Editing a minibinder against Tapasin-related protein

The target is the Ig-like C1-type domain of Tapasin-related protein from Pongo abelii.

Target sequence: PKVRLSLANEALLPTLICNIAGYYPLDVVVTWTREELGGSPAQVSGASFSSLRQSVAGTYSISSSLTAEPGSAGATYTCQVMHISLEEPLG

Starting binder: GWLVRVRVNLADLDEDGNYFSIRLVVEKIDLGNPGRRKRAESMKILPFEKGESPKQKREKIAKALERLTDEVERQLQ

Backbone model:
């Protein structure tokens, strides 16, 4: 799978986009965290998601977007993408 | 399954805003075999010209991030 991070220049505020492609089957779990200089990583809950897309080959793609806060002294953003094999519960 | 963690650090390097740092770190972890992890990183320092608008700066950052991503993907191959 490919996970790529980009920055959208069209918005009034800078927007980080986590692009996820080439995965199968559904689904993925996407988590964003933000860590300011001198702070602790914190999970961010305000992310949005694109529509799910399927390629000709049958793999899926999706994007998740987060507005980056301008004017910070420095920040680290993390897009974490997890794809787990779903097994039915045994009990 | 698998886990990919993409981390970007965005920071001004000086108080006057003449230099901006972008550092990209990507980790890939095989959840069925966590001892098999791959990690790559790349970084770039961007000079900003006096009078550049916020939109112009974002365009430079976006372009740099794209190139850093290409470099990181090359490292992970």
């Amino acid at each position: 799978p490919k996970v790529r991070l980009s920055l959208a220049n069209e918005a009034l505020l800078p927007t980080l986009i986590c692009n996820i492609a080439g995965y199968y089957p559904l689904d993925v779990v996407v988590t964003w965290t933000r860590e300011e200089l001198g702070g602790s990583p914190a999970q961010v809950s305000g992310a949005s998601f694109s529509s799910l897309r399927q390629s000709v080959a049958g793999t899926y793609s999706i994007s998740s977007s987060l507005t980056a806060e301008p004017g910070s002294a420095g920040a680290t953003y993390t897009c974490q993408v997890m794809h787990i094999s779903l097994e039915e519960p045994l009990g | 399954g698998w886990l990919v963690r993409v981390r970007v650090n965005l920071a001004d390097l000086d108080e006057d805003g003449n230099y901006f740092s972008i550092r990209l770190v990507v980790e890939k972890i095989d959840l069925g075999n966590p001892g098999r992890r791959k990690r790559a990183e790349s970084m770039k320092i961007l000079p900003f010209e006096k009078g550049e608008s916020p939109k112009q700066k974002r365009e430079k950052i976006a372009k740099a991030l794209e190139r850093l991503t290409d470099e990181v993907e090359r490292q992970l191959q």

All structures and outcomes here come from computation, not from experiment.

Is the binder with K28V predicted to hold the target more strongly than the starting design?

Result: No, it is predicted to bind more weakly, though with some doubt. K28, on the binder's second strand, only grazes target P1, and the shorter valine makes no lasting contact. Elsewhere, binder R58 loses its hydrogen bond to target N9, so any cost may be indirect. The starting design stays.

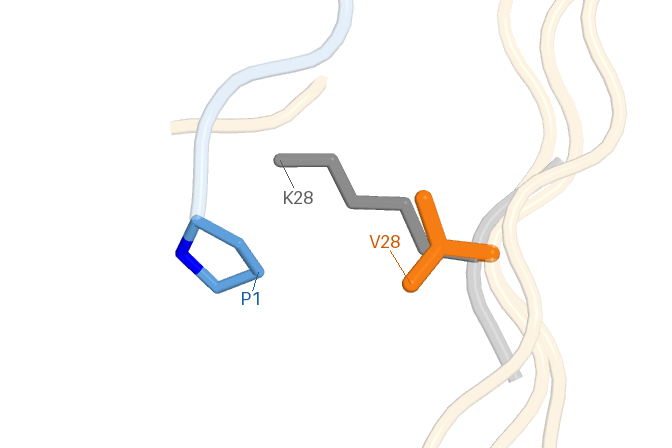
K28V beside target P1, with the old side chain in gray, the new one in orange and the target in blue. In every panel, a dashed line is a polar contact in that particular model; the text goes by what most predictions agree on, which may be fewer bonds.

If R7K+V8F goes into the binder, is the complex more or less stable?

Result: Slightly more stable, by prediction. Both positions lie on the binder's first strand, which pairs with a target strand through backbone hydrogen bonds. F8 keeps valine's backbone bond to target Y77 and its contact with target L5, and the larger ring also reaches target L16. K7 rests against target T78 but gives up arginine's contact with T76. The added hydrophobic packing is a plausible source of the gain, though the edits are not tested separately. Both carry forward.

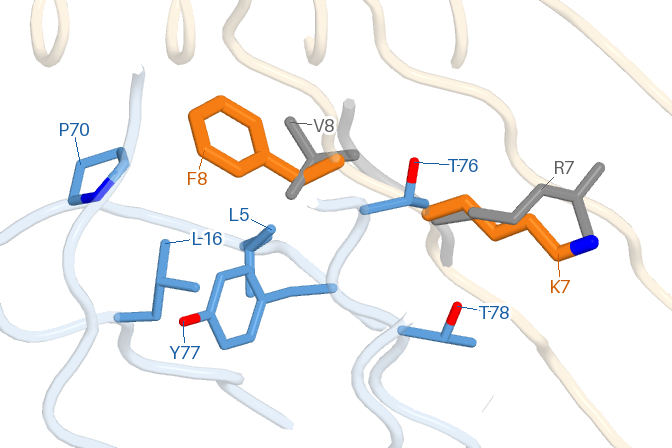
R7K+V8F among target L5, L16, T76, Y77 and T78.

Should V6M+N9Y be avoided?

Result: Yes, predicted binding drops sharply. On the first strand, binder V6 sits against target V3 and L5, and the longer methionine extends to R4 as well. Binder N9 hydrogen bonds to target T76 and the backbone of G74 and A75, whereas tyrosine merely leans on T76. Lost polar bonds, crowding at position 6 or both could be responsible. Neither edit is kept.

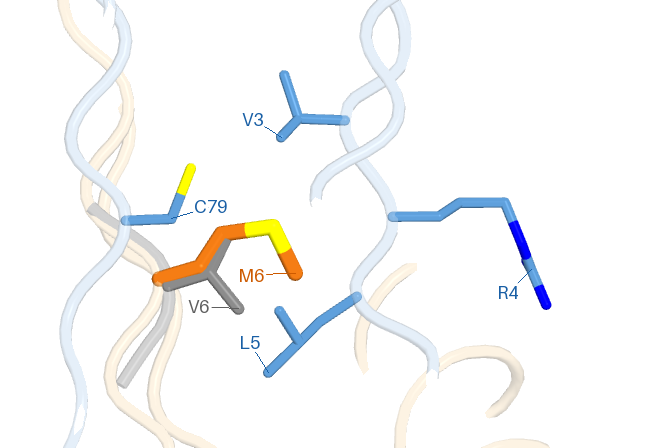
V6M with target V3, R4, L5 and C79.

Is the F20T variant predicted to bind more strongly than the best design so far?

Result: No, the two appear comparable. Neither phenylalanine nor threonine at this second-strand position keeps in contact with the target. The binder shifts, so that its F8 meets target W32 while its V4 and V6 leave target V3, and these changes may cancel out. F20 stays.

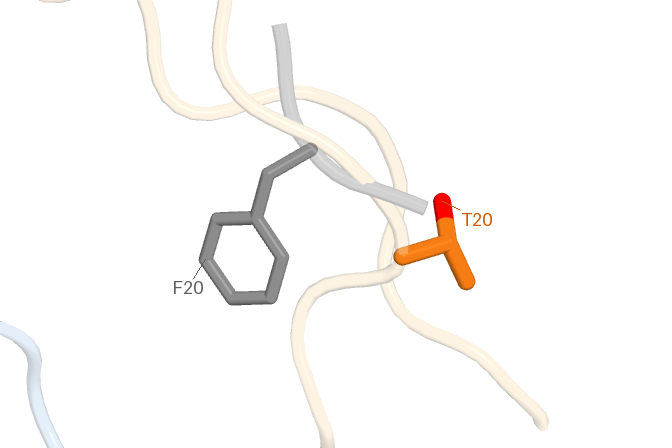
F20T, with the old binder laid onto the new pose and no target residue near enough to draw.

Would V4I+T69V make the complex more or less stable?

Result: Far less stable in the prediction. Before the edits, V4 on the binder's first strand touches target V3 and forms a backbone bond with V81, while T69 on the binder's helix lies against target R4. Afterward the binder cannot be placed reliably, so there are no new contacts to explain the loss. Both edits are dropped.

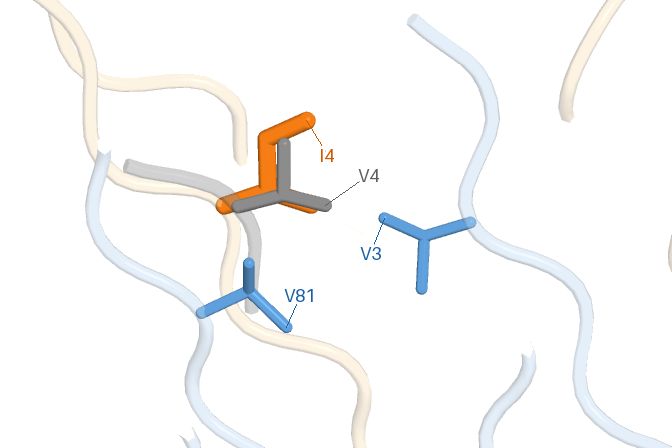
V4I with target V3 and V81.

Is V6F+E73Y a pair to avoid?

Result: Yes, modelled binding weakens. E73, on the binder's helix, forms a salt bridge with target R4. Tyrosine trades that charge pairing for packing and a hydrogen bond to the backbone of target V3. Meanwhile F6 puts a large ring against target V3, R4 and L5. The missing salt bridge and the extra bulk are both reasonable suspects, and the best design so far is unchanged.

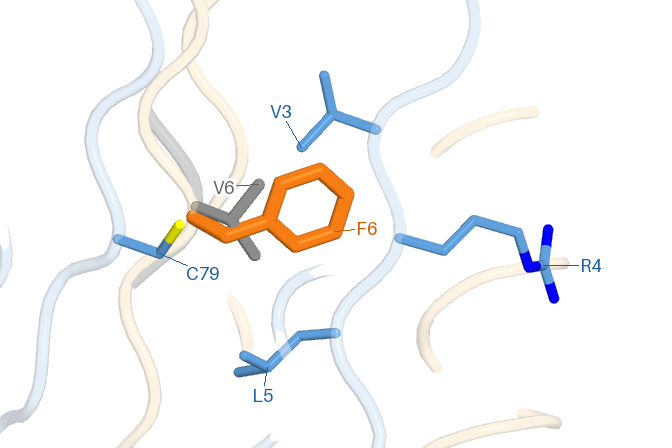
V6F against target V3, R4, L5 and C79.

Is the D12P variant expected to bind more strongly?

Result: Yes, it is predicted to bind more strongly. Binder D12, toward the end of the first strand, has no persistent target contact, and proline only brushes target G74. The contacts therefore explain little. Proline restricts the backbone and may help hold this stretch in a suitable shape, or removing the charge may help. D12P joins the best design so far.

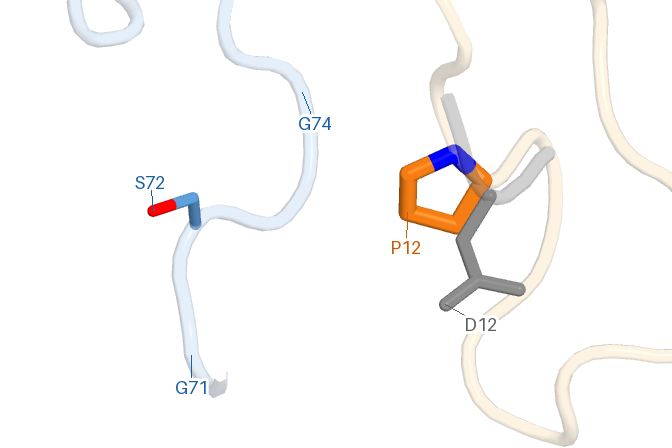
D12P near target G71, S72 and G74.

With L3Y+V6Q in the binder, is the complex more or less stable?

Result: Much less stable, as modelled. Y3 keeps leucine's packing against target Q80 and M82 and adds a hydrogen bond to Q80, but binder R5 loses its own bond to that residue. Q6 retains the backbone bond to target C79 while exchanging contact with L5 for R4. A polar amide probably suits this hydrophobic spot poorly, although Y3 may share the blame. Neither edit carries forward.

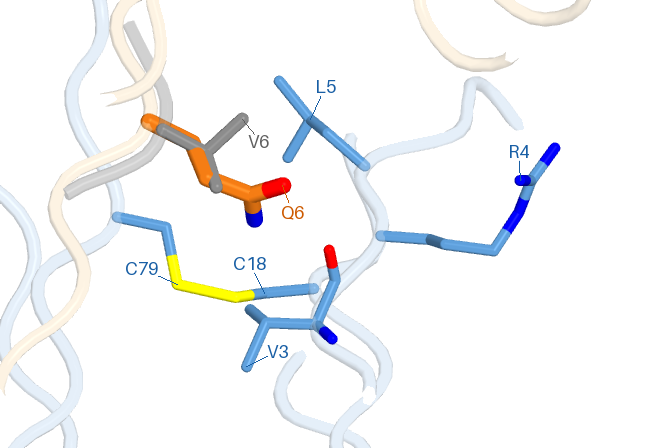
V6Q among target V3, R4, L5, C18 and C79.

Should N9R+G32D be avoided?

Result: Not necessarily; the predicted effect is neutral. Arginine at binder position 9 keeps the hydrogen bond to the backbone of target G74 but loses asparagine's bonds to A75 and T76. Binder loop position 32 has no steady contact as either glycine or aspartate. This suggests that the full set of asparagine bonds is not essential. With no gain, the pair is left out.

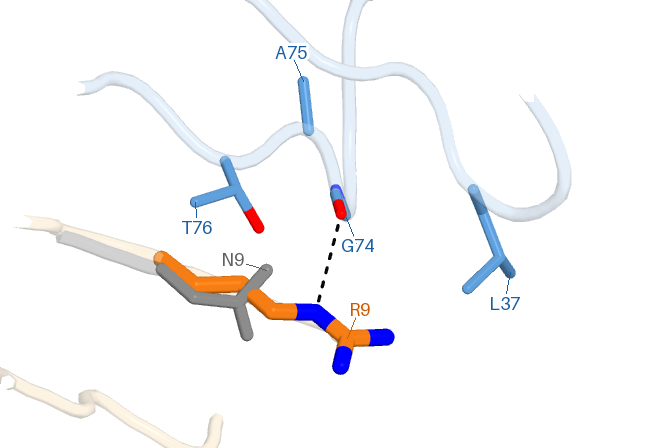
Binder edit N9R with target L37, G74, A75 and T76.

Is the V6A+T69A design predicted to bind more strongly?

Result: Yes, predicted binding is slightly stronger. A6 loses contact with target V3 but still touches L5 and keeps its backbone bond to C79. A69 lies against target R4, as threonine does. Around them, binder L24 now meets target L5, which binder F8 leaves, and binder E66 gains a salt bridge and a hydrogen bond with target R4. Smaller side chains may let the strand and helix settle more comfortably on the target, though neither edit can take the credit alone. Both are kept.

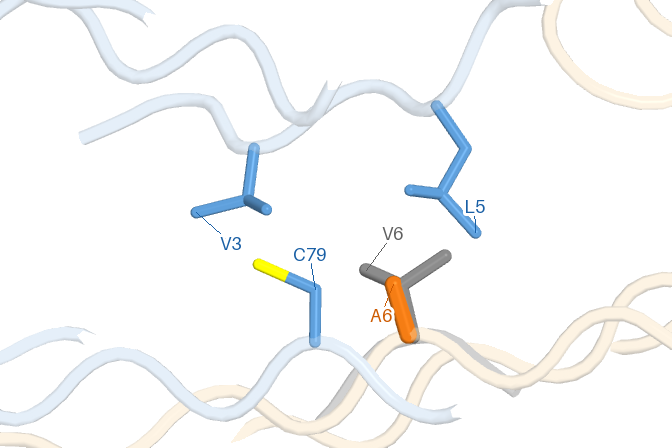
V6A beside target V3, L5 and C79.

If V4N+R58Q goes in, does the complex become more or less stable?

Result: It is computed to be far less stable. N4 preserves the backbone bond to target V81 but places a polar amide against the nonpolar P1 and V3. Nearby, binder W2 loses its packing with target P1, V81 and H83. On the helix, Q58 still touches target P14 and adds a hydrogen bond to the backbone of E10. Disruption around W2 is a plausible cause, but losing arginine's charge may also matter. The pair is discarded.

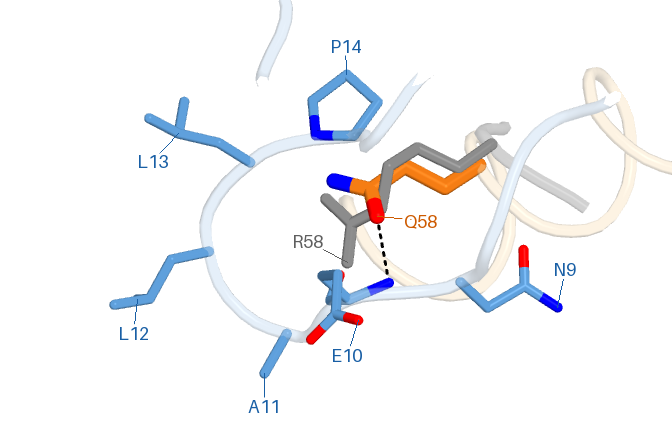
R58Q alongside the target stretch from N9 to P14.

Is there reason to avoid L3F+L31Y?

Result: Yes, predicted binding falls. F3 touches target Q80 and M82 just as leucine does, so the ring gains no new partner. In a binder loop, L31 rests on target M82, whereas tyrosine lies against E88 instead. Farther along the interface, binder N9 and L10 lose their hydrogen bonds to target G74. The two rings may nudge the paired strands out of alignment, and both leucines stay.

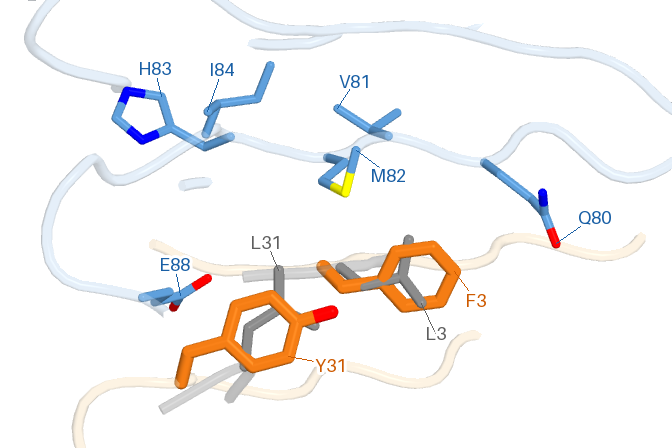
L3F+L31Y with target Q80, M82, E88 and their neighbors.

Is V4I alone predicted to strengthen binding?

Result: No, predicted binding is comparable. Isoleucine keeps valine's contact with target V3 and its backbone bond to V81, and it also reaches P1, while binder W2 loses packing with target V81 and H83. A slightly larger hydrophobic residue seems tolerable here. That casts suspicion on T69V in the earlier V4I+T69V design, although the binder has changed since then. V4 remains.

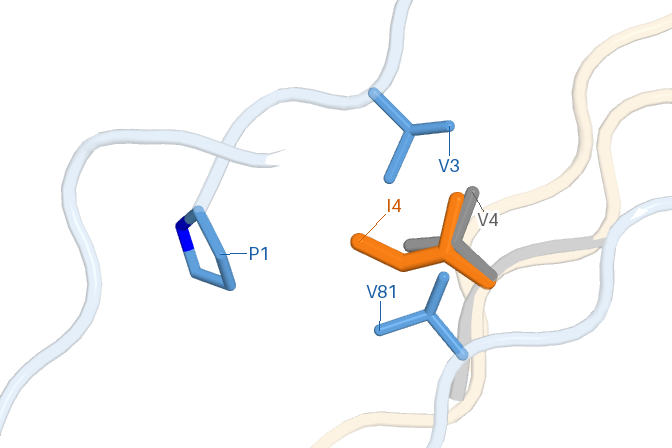
V4I with target P1, V3 and V81.

Would P12Y+A62Y leave the complex more or less stable?

Result: Far less stable, according to the prediction. On the binder's helix, A62 fits against target L7, and tyrosine adds packing and hydrogen bonds with target N9. Y12 gains a backbone bond to target A73. However, the binder's own N9 loses its bonds to target G74 and A75, and binder L10 loses its bond to G74. Bulk beneath the helix, loss of the proline or both may unsettle this end of the strand despite the new contacts. Neither edit is kept.

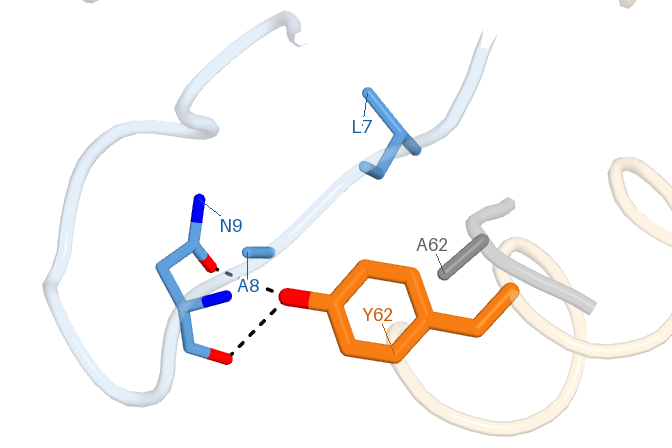
A62Y next to target L7, A8 and N9.

The best design overall carries V6A+R7K+V8F+D12P+T69A. It is predicted to bind far better than the starting design, and its interface is modelled with confidence.

Final binder: GWLVRAKFNLAPLDEDGNYFSIRLVVEKIDLGNPGRRKRAESMKILPFEKGESPKQKREKIAKALERLADEVERQLQ

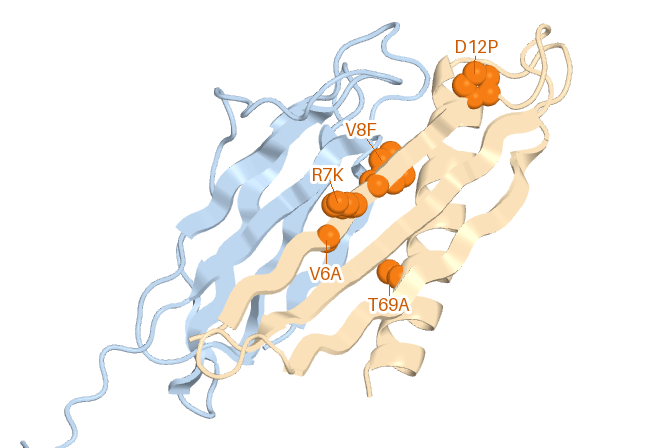
The final complex, with the target in pale blue, the binder in pale orange and the side chains that differ from the start as orange spheres.

For this target, the predictions favor a binder strand whose positions 2, 4, 6, 8 and 10 make backbone hydrogen bonds to target H83, V81, C79, Y77 and G74. Along it, they favor hydrophobic side chains sized to each site: valine or isoleucine at 4, a small residue such as alanine at 6, and phenylalanine at 8 reaching target L16. Binder W2, never edited, covers target P1, V28, V81 and H83, and leucines at 3 and 31 meet target M82. At the strand's far end, the favored designs have a hydrogen bond donor at 9 and proline at 12.

On the binder's helix, the predictions favor alanine at 62 and 69, with I61 and L65 lying along target L5 to L7. The acidic E66, D70 and E73 pair with target R4, and E73 also with K2. Designs fare worse with a long or bulky residue at 6, asparagine at 4, valine at 69, or aromatic rings at 3, 9, 12, 31, 62 or 73. Those warnings all come from paired edits, so each is provisional, but together they suggest that extra contacts are worth little if they disturb the fit of the strand and helix.